User: Which surface of the target does this antibody Fv cover? The target is the exodeoxyribonuclease 7 small subunit from Actinomycetes.

Target: MRSTTPINTTPINQLGYEACRDELIEVVRLLEQGGLNLDMSLKLWERGEQLAKRCEEHLDGARQRVADVLSARQVEEA

Starting design: VH: QVQLVQSGAEVKKPGASVKVSCKAFGYTFNSYYIHWVRQAPGQGLEWVGWISFVSGNTNYAQKFQGRVTMTRDTSISTAYMELSRLRSDDTAVYYCARSLAYYLGFDIWGQGTMVTVSS VL: DIQMTQSPSSVSASVGDRVTIACRASESVELFLNWYQQRPGKAPQLLIYATRNLHSGVPSRFSGSGSGTDFTLTINSLQPEDFATYYCQQTYDSTPTFGGGTKLEIK

Co-folded model of the target and the binder:
């Protein structure tokens, strides 16, 4: 049996870091409350996993930008 | 300061259309849904629909299908609701409100726009 | 659409009282039930989302409980500023719906 109740949300690839983080916090809170049926729990868990992955992508990009800045500063100080 | 600021009151005749604006201030607007909710004088709240600010996708209550159009202009952080073929029972205060996802609460509301439809 | 029924439609209470407002859904909305406060002439304000999570800045005298079809908003130690109309809202399906409201009058 499949739940017919959809999760109508912004596509993951269109979310910035802050929006991903904020929605992820709320998805986790909803899952921790308990009391959701199995189908809804799975949909929210899948959404949460996608949000977490997107957050990691944003953080990896930020780490690379910081690394680039630090490399440029080392060259100038040399 | 996060806020939604709506356009001013409108008086319309039956059969006309109205377009209400809702401008966002003080937050990253592109990840939120903008909902429209109306309240007739002395009555409760009625959901009209939502628009995803980033995608422009919409979802309308069945009662308003064919009469409502929701749009947004991302360059000025503004959402719009247009309601056509107005009737006297469309007289209400129209609110915009945001949510991070449609299944979460509406945490910021505009001040409301009174739309009066009379002959 | 999921019908949301609030009771009572109005209640009078004194400062310091405990007030309970009920909300019933025509079918299960699981935990996707929100509460709003609307003071006269003002826009609604979010009080509680997802049954029992207090929105930022909401006093702890407000609490929510329930699941499925039956939900309750409780105000402990009623204050003068709590004079308002309260609405429940389901967001379980793609068409959010509100209850008819409960008007709270302070005596």
């Amino acid at each position: 049996m499949r739940s017919t109740t959809p999760i109508n949300t912004t596509p993951i690839n269109q979310l910035g870091y802050e929006a991903c983080r904020d929605e992820l916090i709320e998805v986790v809170r909803l899952l921790e409350q308990g009391g959701l049926n199995l189908d809804m729990s799975l949909k929210l868990w899948e959404r949460g996993e996608q949000l977490a992955k997107r957050c990691e992508e944003h953080l990896d990009g930020a780490r690379q930008r910081v690394a680039d800045v630090l490399s440029a500063r080392q060259v100038e100080e040399a | 300061q996060v806020q939604l600021v709506q356009s001013g009151a409108e008086v319309k005749k039956p059969g006309a259309s109205v377009k209400v604006s809702c401008k966002a201030f003080g937050y990253t607007f592109n990840s939120y849904y903008i909902h429209w909710v109306r309240q007739a004088p002395g009555q409760g709240l009625e959901w009209v629909g939502w628009i995803s600010f980033v995608s422009g996708n919409t979802n309308y209550a069945q009662k308003f299908q064919g009469r409502v159009t929701m749009t947004r202009d991302t360059s000025i952080s503004t959402a719009y609701m247009e309601l056509s073929r107005l009737r006297s029972d469309d007289t209400a205060v129209y609110y915009c409100a945001r949510s991070l996802a449609y299944y979460l609460g509406f945490d910021i509301w505009g001040q409301g726009t009174m739309v009066t439809v009379s002959s | 659409d999921i019908q949301m029924t609030q009771s009572p439609s109005s209640v009078s209470a004194s400062v310091g009282d405990r007030v309970t407002i009920a909300c019933r859904a025509s079918e299960s909305v699981e935990l996707f039930l929100n509460w709003y406060q609307q003071r006269p002439g003002k826009a609604p304000q979010l009080l509680i989302y997802a049954t029992r999570n207090l929105h930022s800045g909401v006093p702890s005298r407000f609490s929510g409980s329930g699941s499925g079809t039956d939900f309750t908003l409780t105000i402990n130690s009623l204050q003068p500023e709590d004079f308002a109309t309260y609405y429940c809202q389901q967001t379980y399906d793609s068409t959010p719906t509100f209850g008819g409201g409960t008007k709270l009058e302070i005596k």

Expert: It covers an N-terminal loop, a helix bearing acidic and hydrophobic side chains, and the turn into the next helix. All structures and binding outcomes here are computed, not measured. H: and L: mark the binder's heavy and light chains, target residues have no prefix, and numbering is sequential along each chain.

User: The first round is H:Y102H/L:L31T. H:Tyr102 rests on Ile7, and L:Leu31 on Gln33, Gly35 and Leu36. Does the binder attach better afterward?

Expert: Yes, it is predicted to attach better, and this becomes the working design. H:His102 lies against Pro6 and hydrogen-bonds to its backbone, L:Thr31 keeps only Gly35, and the L:Tyr92 backbone bonds to Thr5. Smaller polar residues may suit these loops, though neither substitution can be credited alone.

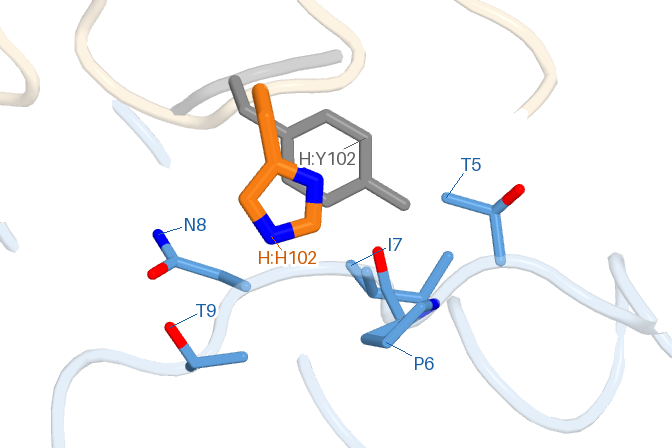
H:Y102H beside Pro6 and Ile7, with the old side chain gray, the new one orange and target residues blue. Each close-up shows one of several predicted models, with close polar atoms joined by dashes; the discussion ignores those that don't recur across predictions.

User: H:Tyr103 contacts Ile7, Leu30 and Leu44 and hydrogen-bonds to Glu23. L:Glu27 grazes Arg2, and L:Tyr92 contacts Arg2 and Thr5. Does H:Y103F/L:E27Q/L:Y92F bind more tightly than the working design?

Expert: No, far less tightly in the prediction, with no reliable placement on the target. Losing the hydroxyl that bonds to Glu23 is a plausible cause, but the other substitutions may contribute.

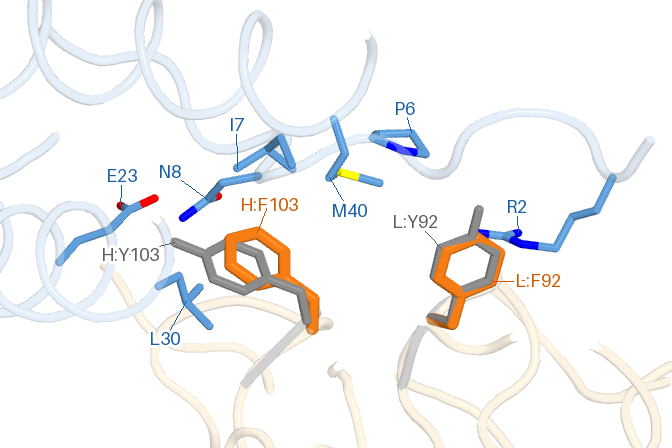
H:Y103F/L:Y92F laid onto the earlier pose, near Arg2, Ile7 and Glu23.

User: L:Phe32 sits against Leu36 and Met40, and L:Tyr92 reaches Arg2 and Thr5. What's the verdict on L:F32N/L:Y92P?

Expert: Unfavourable, with much weaker predicted binding and an uncertain pose. Asparagine probably covers the hydrophobic patch poorly, while proline removes a backbone hydrogen-bond donor and may distort its loop.

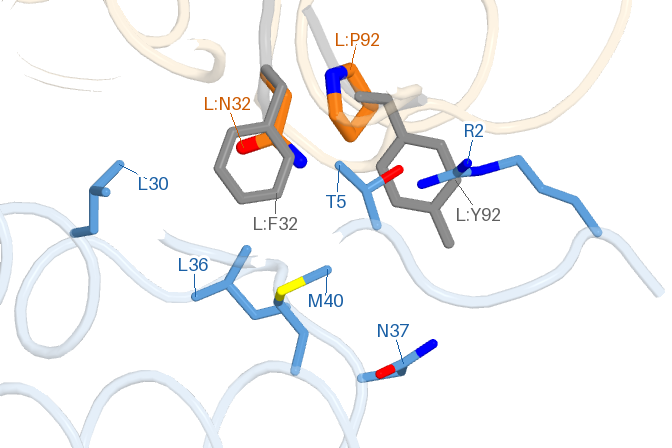
L:F32N/L:Y92P overlaid on the earlier pose, near Thr5, Leu36 and Met40.

User: H:Tyr33 hydrogen-bonds to Asn8 and Thr9, and the L:Ala50 backbone to Gln33. Does H:Y33R/L:A50W bind less well?

Expert: Yes, it is expected to bind far less well, and its contacts cannot be assigned with confidence. Tryptophan may crowd the helix, and arginine may fail to reproduce tyrosine's bonds to the loop.

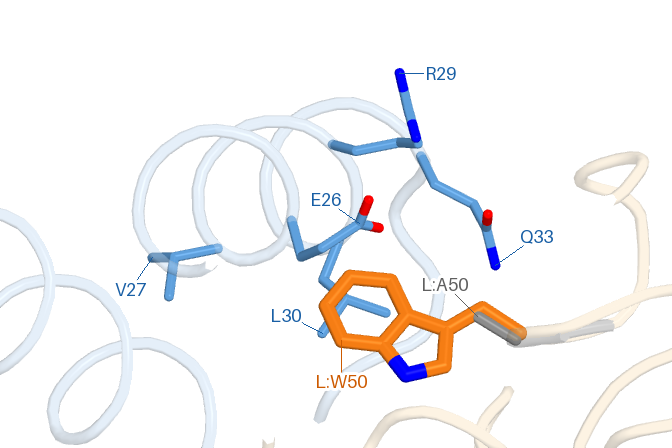
L:A50W placed on the earlier pose, beside Arg29, Leu30 and Gln33.

User: H:Tyr33 holds that loop, H:Leu104 meets Glu26, and L:Phe32 covers Leu36 and Met40. After H:Y33L/H:L104V/L:F32L, how well does it bind?

Expert: Probably about as well, by prediction, so the working design stays. H:Leu33 only brushes Thr10, H:Val104 skims Glu26, and L:Leu32 settles on Leu30. New packing of H:Tyr103 against Glu23 and Val27 may offset the lost hydrogen bonds.

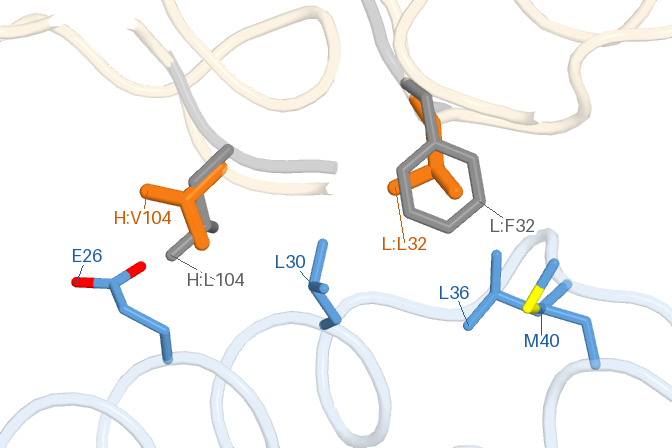
H:L104V/L:F32L with Glu26, Leu30, Leu36 and Met40.

User: L:Glu30 lies against Leu36 and Asn37, bonding to the latter's backbone and side chain. In what direction, if any, would L:E30Q move binding?

Expert: Upward, as modelled, and the substitution is kept. L:Gln30 retains the backbone bond, loses the side-chain one and reaches Met40. A neutral amide probably sits more comfortably than a charge beside this hydrophobic patch, especially on an acidic target.

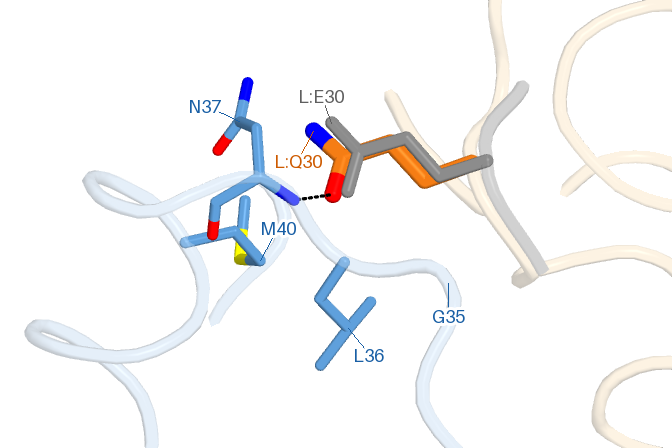
L:E30Q beside Leu36, Asn37 and Met40.

User: With L:Gln30 now spanning Leu36, Asn37 and Met40, does L:Q30H make the binder attach better?

Expert: No, it is predicted to attach less well. Histidine touches only Asn37 and makes no bond to its backbone. The rigid ring seems less able to follow the turn than flexible glutamine.

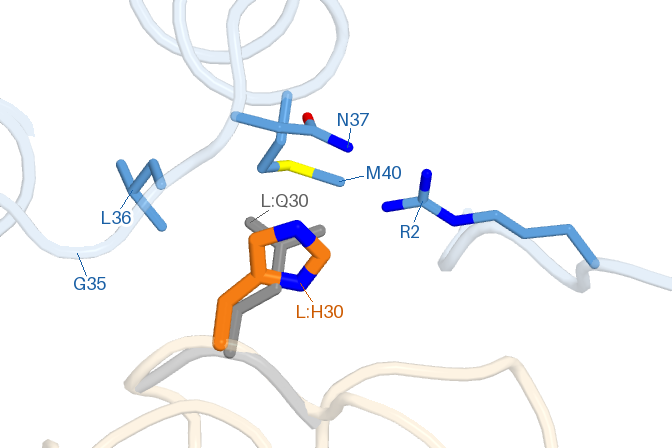
L:Q30H near Gly35, Leu36, Asn37 and Met40.

User: H:S31I/L:Q30H replaces that same glutamine along with H:Ser31, which lightly touches Leu15, Gly16 and Ala19. Does this bind more tightly than the working design?

Expert: No, far less tightly, as computed. H:Ile31 meets Leu15 and bonds through its backbone to Thr10. L:His30 contacts Asn37 and Met40 but still lacks the backbone bond, and H:Leu100 loses Ala19. Isoleucine appears to add a penalty, whose size the contacts do not explain.

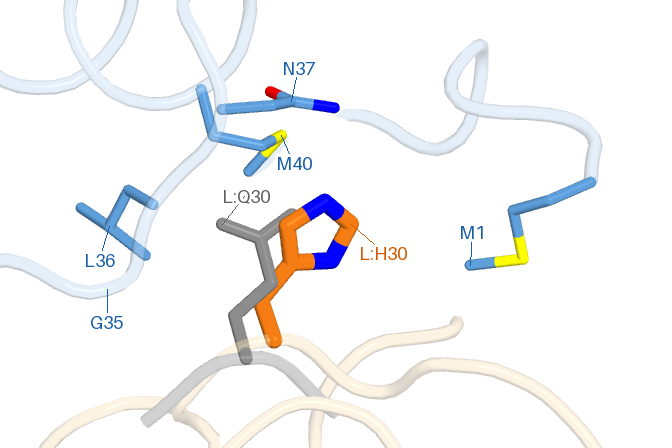
L:Q30H with Leu36, Asn37 and Met40.

User: H:Ser52 grazes Thr10, H:Ser55 grazes Gln14, and H:His102 now contacts Pro6 and the Asn8 backbone. What's the verdict on H:S52N/H:S55N/H:H102Y?

Expert: Favourable: predicted binding improves, and all three enter the working design. H:Asn52 hydrogen-bonds to Thr10 and H:Asn55 to Gln14. H:Tyr102 lies along Ile7, Asn8 and Thr9, and H:Ala101 also gains Thr9. Asparagine plausibly bridges gaps too wide for serine, though each substitution's share is unknown.

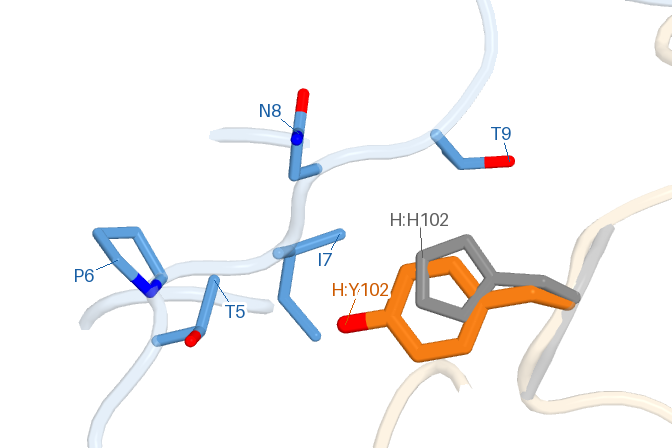
H:H102Y along the target loop from Thr5 to Thr9.

User: L:Thr31 rests on Gly35. Does L:T31V bind less well?

Expert: No, about as well in the prediction, and threonine stays. The similarly shaped valine touches Gly35 and Leu36, suggesting that neither the hydroxyl nor the extra contact matters much.

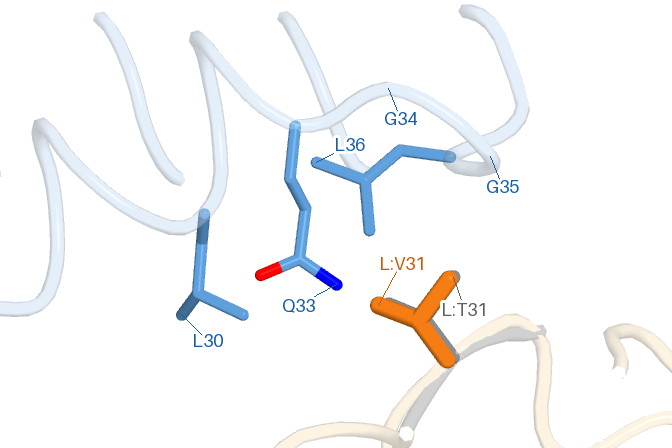
L:T31V beside Gly34, Gly35 and Leu36.

User: H:Leu100 contacts Ala19, Asp22 and Glu23, and H:Tyr103 contacts Ile7, Thr9, Glu23, Leu30 and Leu44. L:Asn53 meets Arg29 and bonds to Gln33. After H:L100K/H:Y103R/L:N53D, how well does it bind?

Expert: Probably far less well, and the prediction finds no dependable pose. The new charges look complementary to Asp22, Glu23 and Arg29, but they may not repay the cost of shedding water and losing the leucine and tyrosine packing.

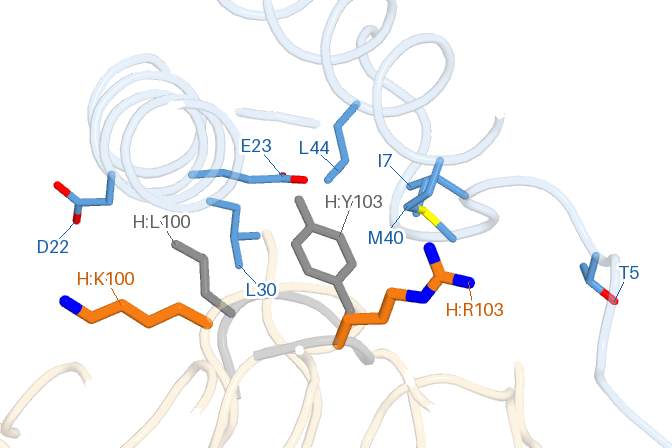
H:L100K/H:Y103R laid onto the earlier pose, near Asp22, Glu23, Leu30 and Leu44.

User: H:L100H/L:S28H/L:N53D replaces the same helix-facing leucine and asparagine, plus L:Ser28, which has no lasting contact. Which way would binding move?

Expert: Sharply downward, as modelled. H:His100 keeps only Asp22, L:Asp53 bonds to Gln33 but leaves Arg29, and L:His28 finds no stable partner. Reduced packing along the helix is a likely cause.

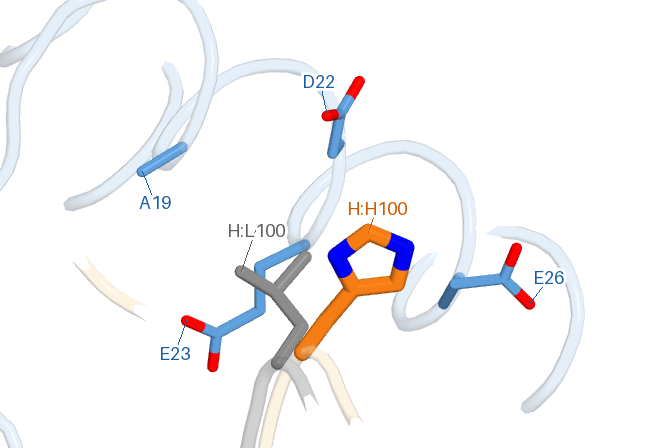
H:L100H with Ala19, Asp22, Glu23 and Glu26.

User: L:Arg52 leans on Gln33 and bonds to its backbone. Does the binder attach better after L:R52N?

Expert: No, it is expected to attach about as before, so arginine remains. Asparagine hardly reaches Gln33, which suggests that arginine's bond adds little.

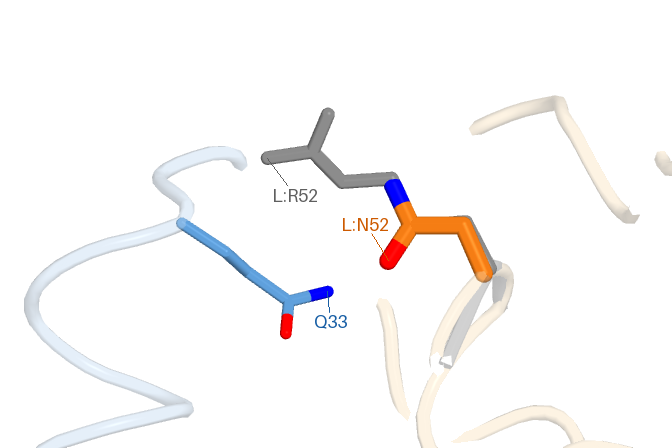
L:R52N beside Gln33.

User: H:Leu100 covers Ala19, Asp22 and Glu23, while the L:Ala50 backbone bonds to Gln33, which L:Thr51 skims. Does H:L100N/L:A50N/L:T51A bind more tightly?

Expert: No, less tightly by prediction, and the pose shifts. H:Asn100 merely brushes Glu26, and L:Ala51 has no consistent contact. L:Asn50 gains Leu30 and a side-chain bond to Gln33, perhaps too little to make up for the missing leucine.

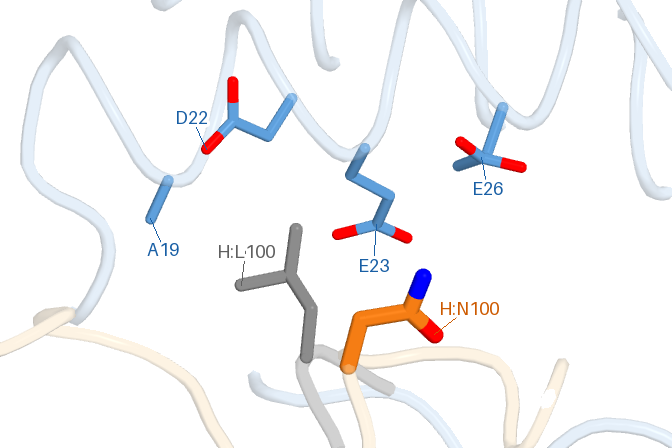
H:L100N near Ala19, Asp22, Glu23 and Glu26.

User: What's the verdict on H:L100V/H:Y102F? It shortens that leucine and takes the hydroxyl from H:Tyr102, which lines Ile7, Asn8 and Thr9.

Expert: Unfavourable, with weaker computed binding. H:Val100 keeps Asp22 and Glu23 but misses Ala19, while H:Phe102 sits on Pro6 and Thr9. Valine may be too short, although this round does not isolate it.

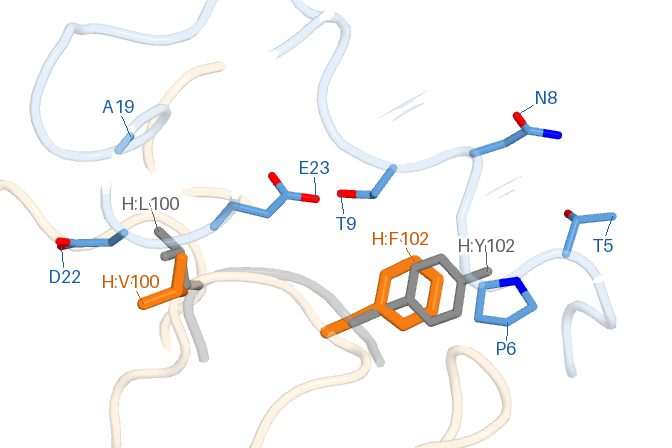
H:L100V/H:Y102F with Pro6, Thr9, Ala19, Asp22 and Glu23.

User: H:Y102T removes the ring lying along Ile7, Asn8 and Thr9. Does it bind less well?

Expert: No, about as well in the prediction, and tyrosine stays. H:Thr102 and H:Tyr33 both bond to the Asn8 backbone, so polar contacts can apparently stand in for aromatic packing here.

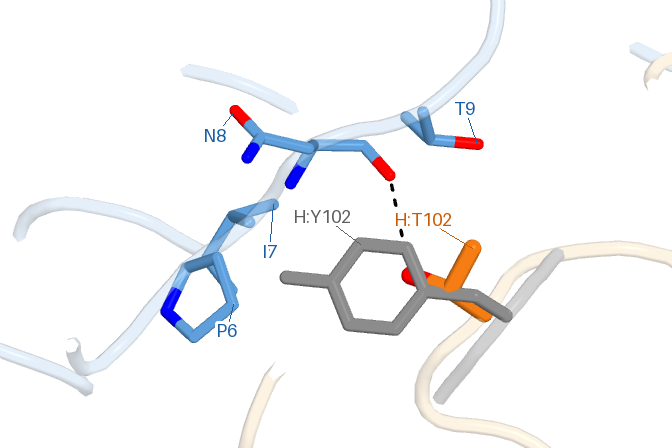
H:Y102T beside Pro6, Ile7, Asn8 and Thr9.

User: H:Tyr103 links Ile7 and Thr9 with Glu23, Leu30 and Leu44. L:Thr31 touches Gly35, and L:Asn53 touches Arg29 and Gln33. After H:Y103I/L:T31N/L:N53Y, how well does it bind?

Expert: Probably far less well, as modelled. H:Ile103 retains only Ile7 and Leu30. L:Asn31 meets Gln33 and bonds to the Gly34 backbone, while L:Tyr53 covers Arg29 and Gln33 without a hydrogen bond. Losing the reach and hydroxyl of H:Tyr103 may explain much of this, though the light-chain substitutions could also matter.

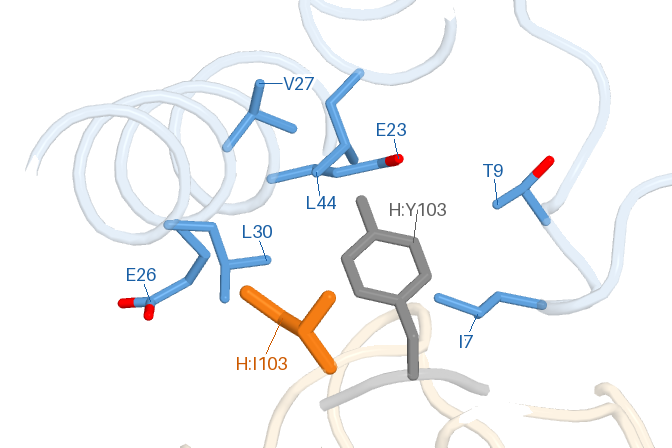
H:Y103I among Ile7, Thr9, Glu23, Leu30 and Leu44.

User: With H:Leu100 on Ala19, Asp22 and Glu23, in what direction would H:L100P alone move binding?

Expert: Downward, in the prediction. Proline keeps Asp22 and Glu23 but loses Ala19, while H:Tyr32 picks up Ala19 and H:Ser31 gains Leu15 and Gly16. Proline's shorter reach or constrained backbone probably outweighs those gains.

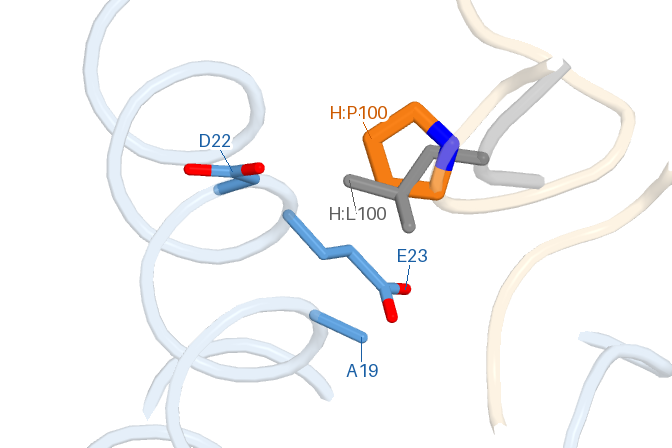
H:L100P beside Ala19, Asp22 and Glu23.

User: Which design ranks highest overall?

Expert: The one carrying H:S52N/H:S55N/L:E30Q/L:L31T, with H:Tyr102 as at the start. It is predicted to bind far better than the starting design, with moderate confidence in its interface.

Final design: VH: QVQLVQSGAEVKKPGASVKVSCKAFGYTFNSYYIHWVRQAPGQGLEWVGWINFVNGNTNYAQKFQGRVTMTRDTSISTAYMELSRLRSDDTAVYYCARSLAYYLGFDIWGQGTMVTVSS VL: DIQMTQSPSSVSASVGDRVTIACRASESVQTFLNWYQQRPGKAPQLLIYATRNLHSGVPSRFSGSGSGTDFTLTINSLQPEDFATYYCQQTYDSTPTFGGGTKLEIK

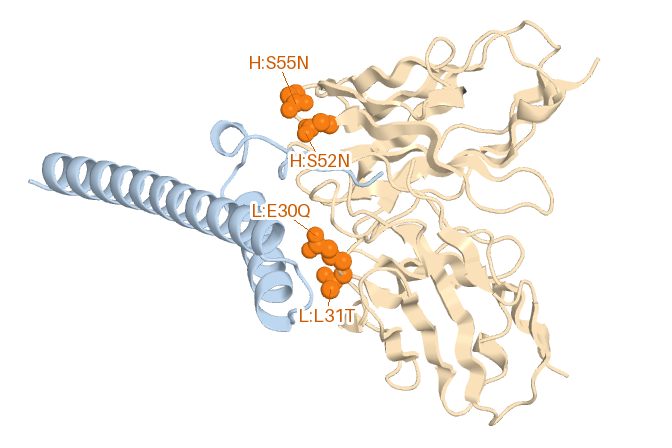
The final complex, with the target pale blue, the binder pale orange and side chains that differ from the start as orange spheres.

User: What does this target want from a binder?

Expert: The predictions favour uncharged packing at the centre: leucine at H:100 across Ala19, Asp22 and Glu23, and tyrosine at H:103, reaching Ile7, Leu30 and Leu44 while bonding to Glu23. The case for that tyrosine rests on combined substitutions.

Around them, they favour neutral hydrogen-bonding side chains, most clearly glutamine at L:30 against Asn37, and probably asparagines at H:52 and H:55 for Thr10 and Gln14. A hydrophobic residue seems to suit L:32, while H:102, L:31 and L:52 tolerate some variation.

They disfavour histidine at L:30, proline at H:100 and probably isoleucine at H:31. Less directly, they argue against other replacements of H:Leu100 or H:Tyr103, including positive charges facing the acidic helix, and against tryptophan at L:50, aspartate at L:53 and proline at L:92.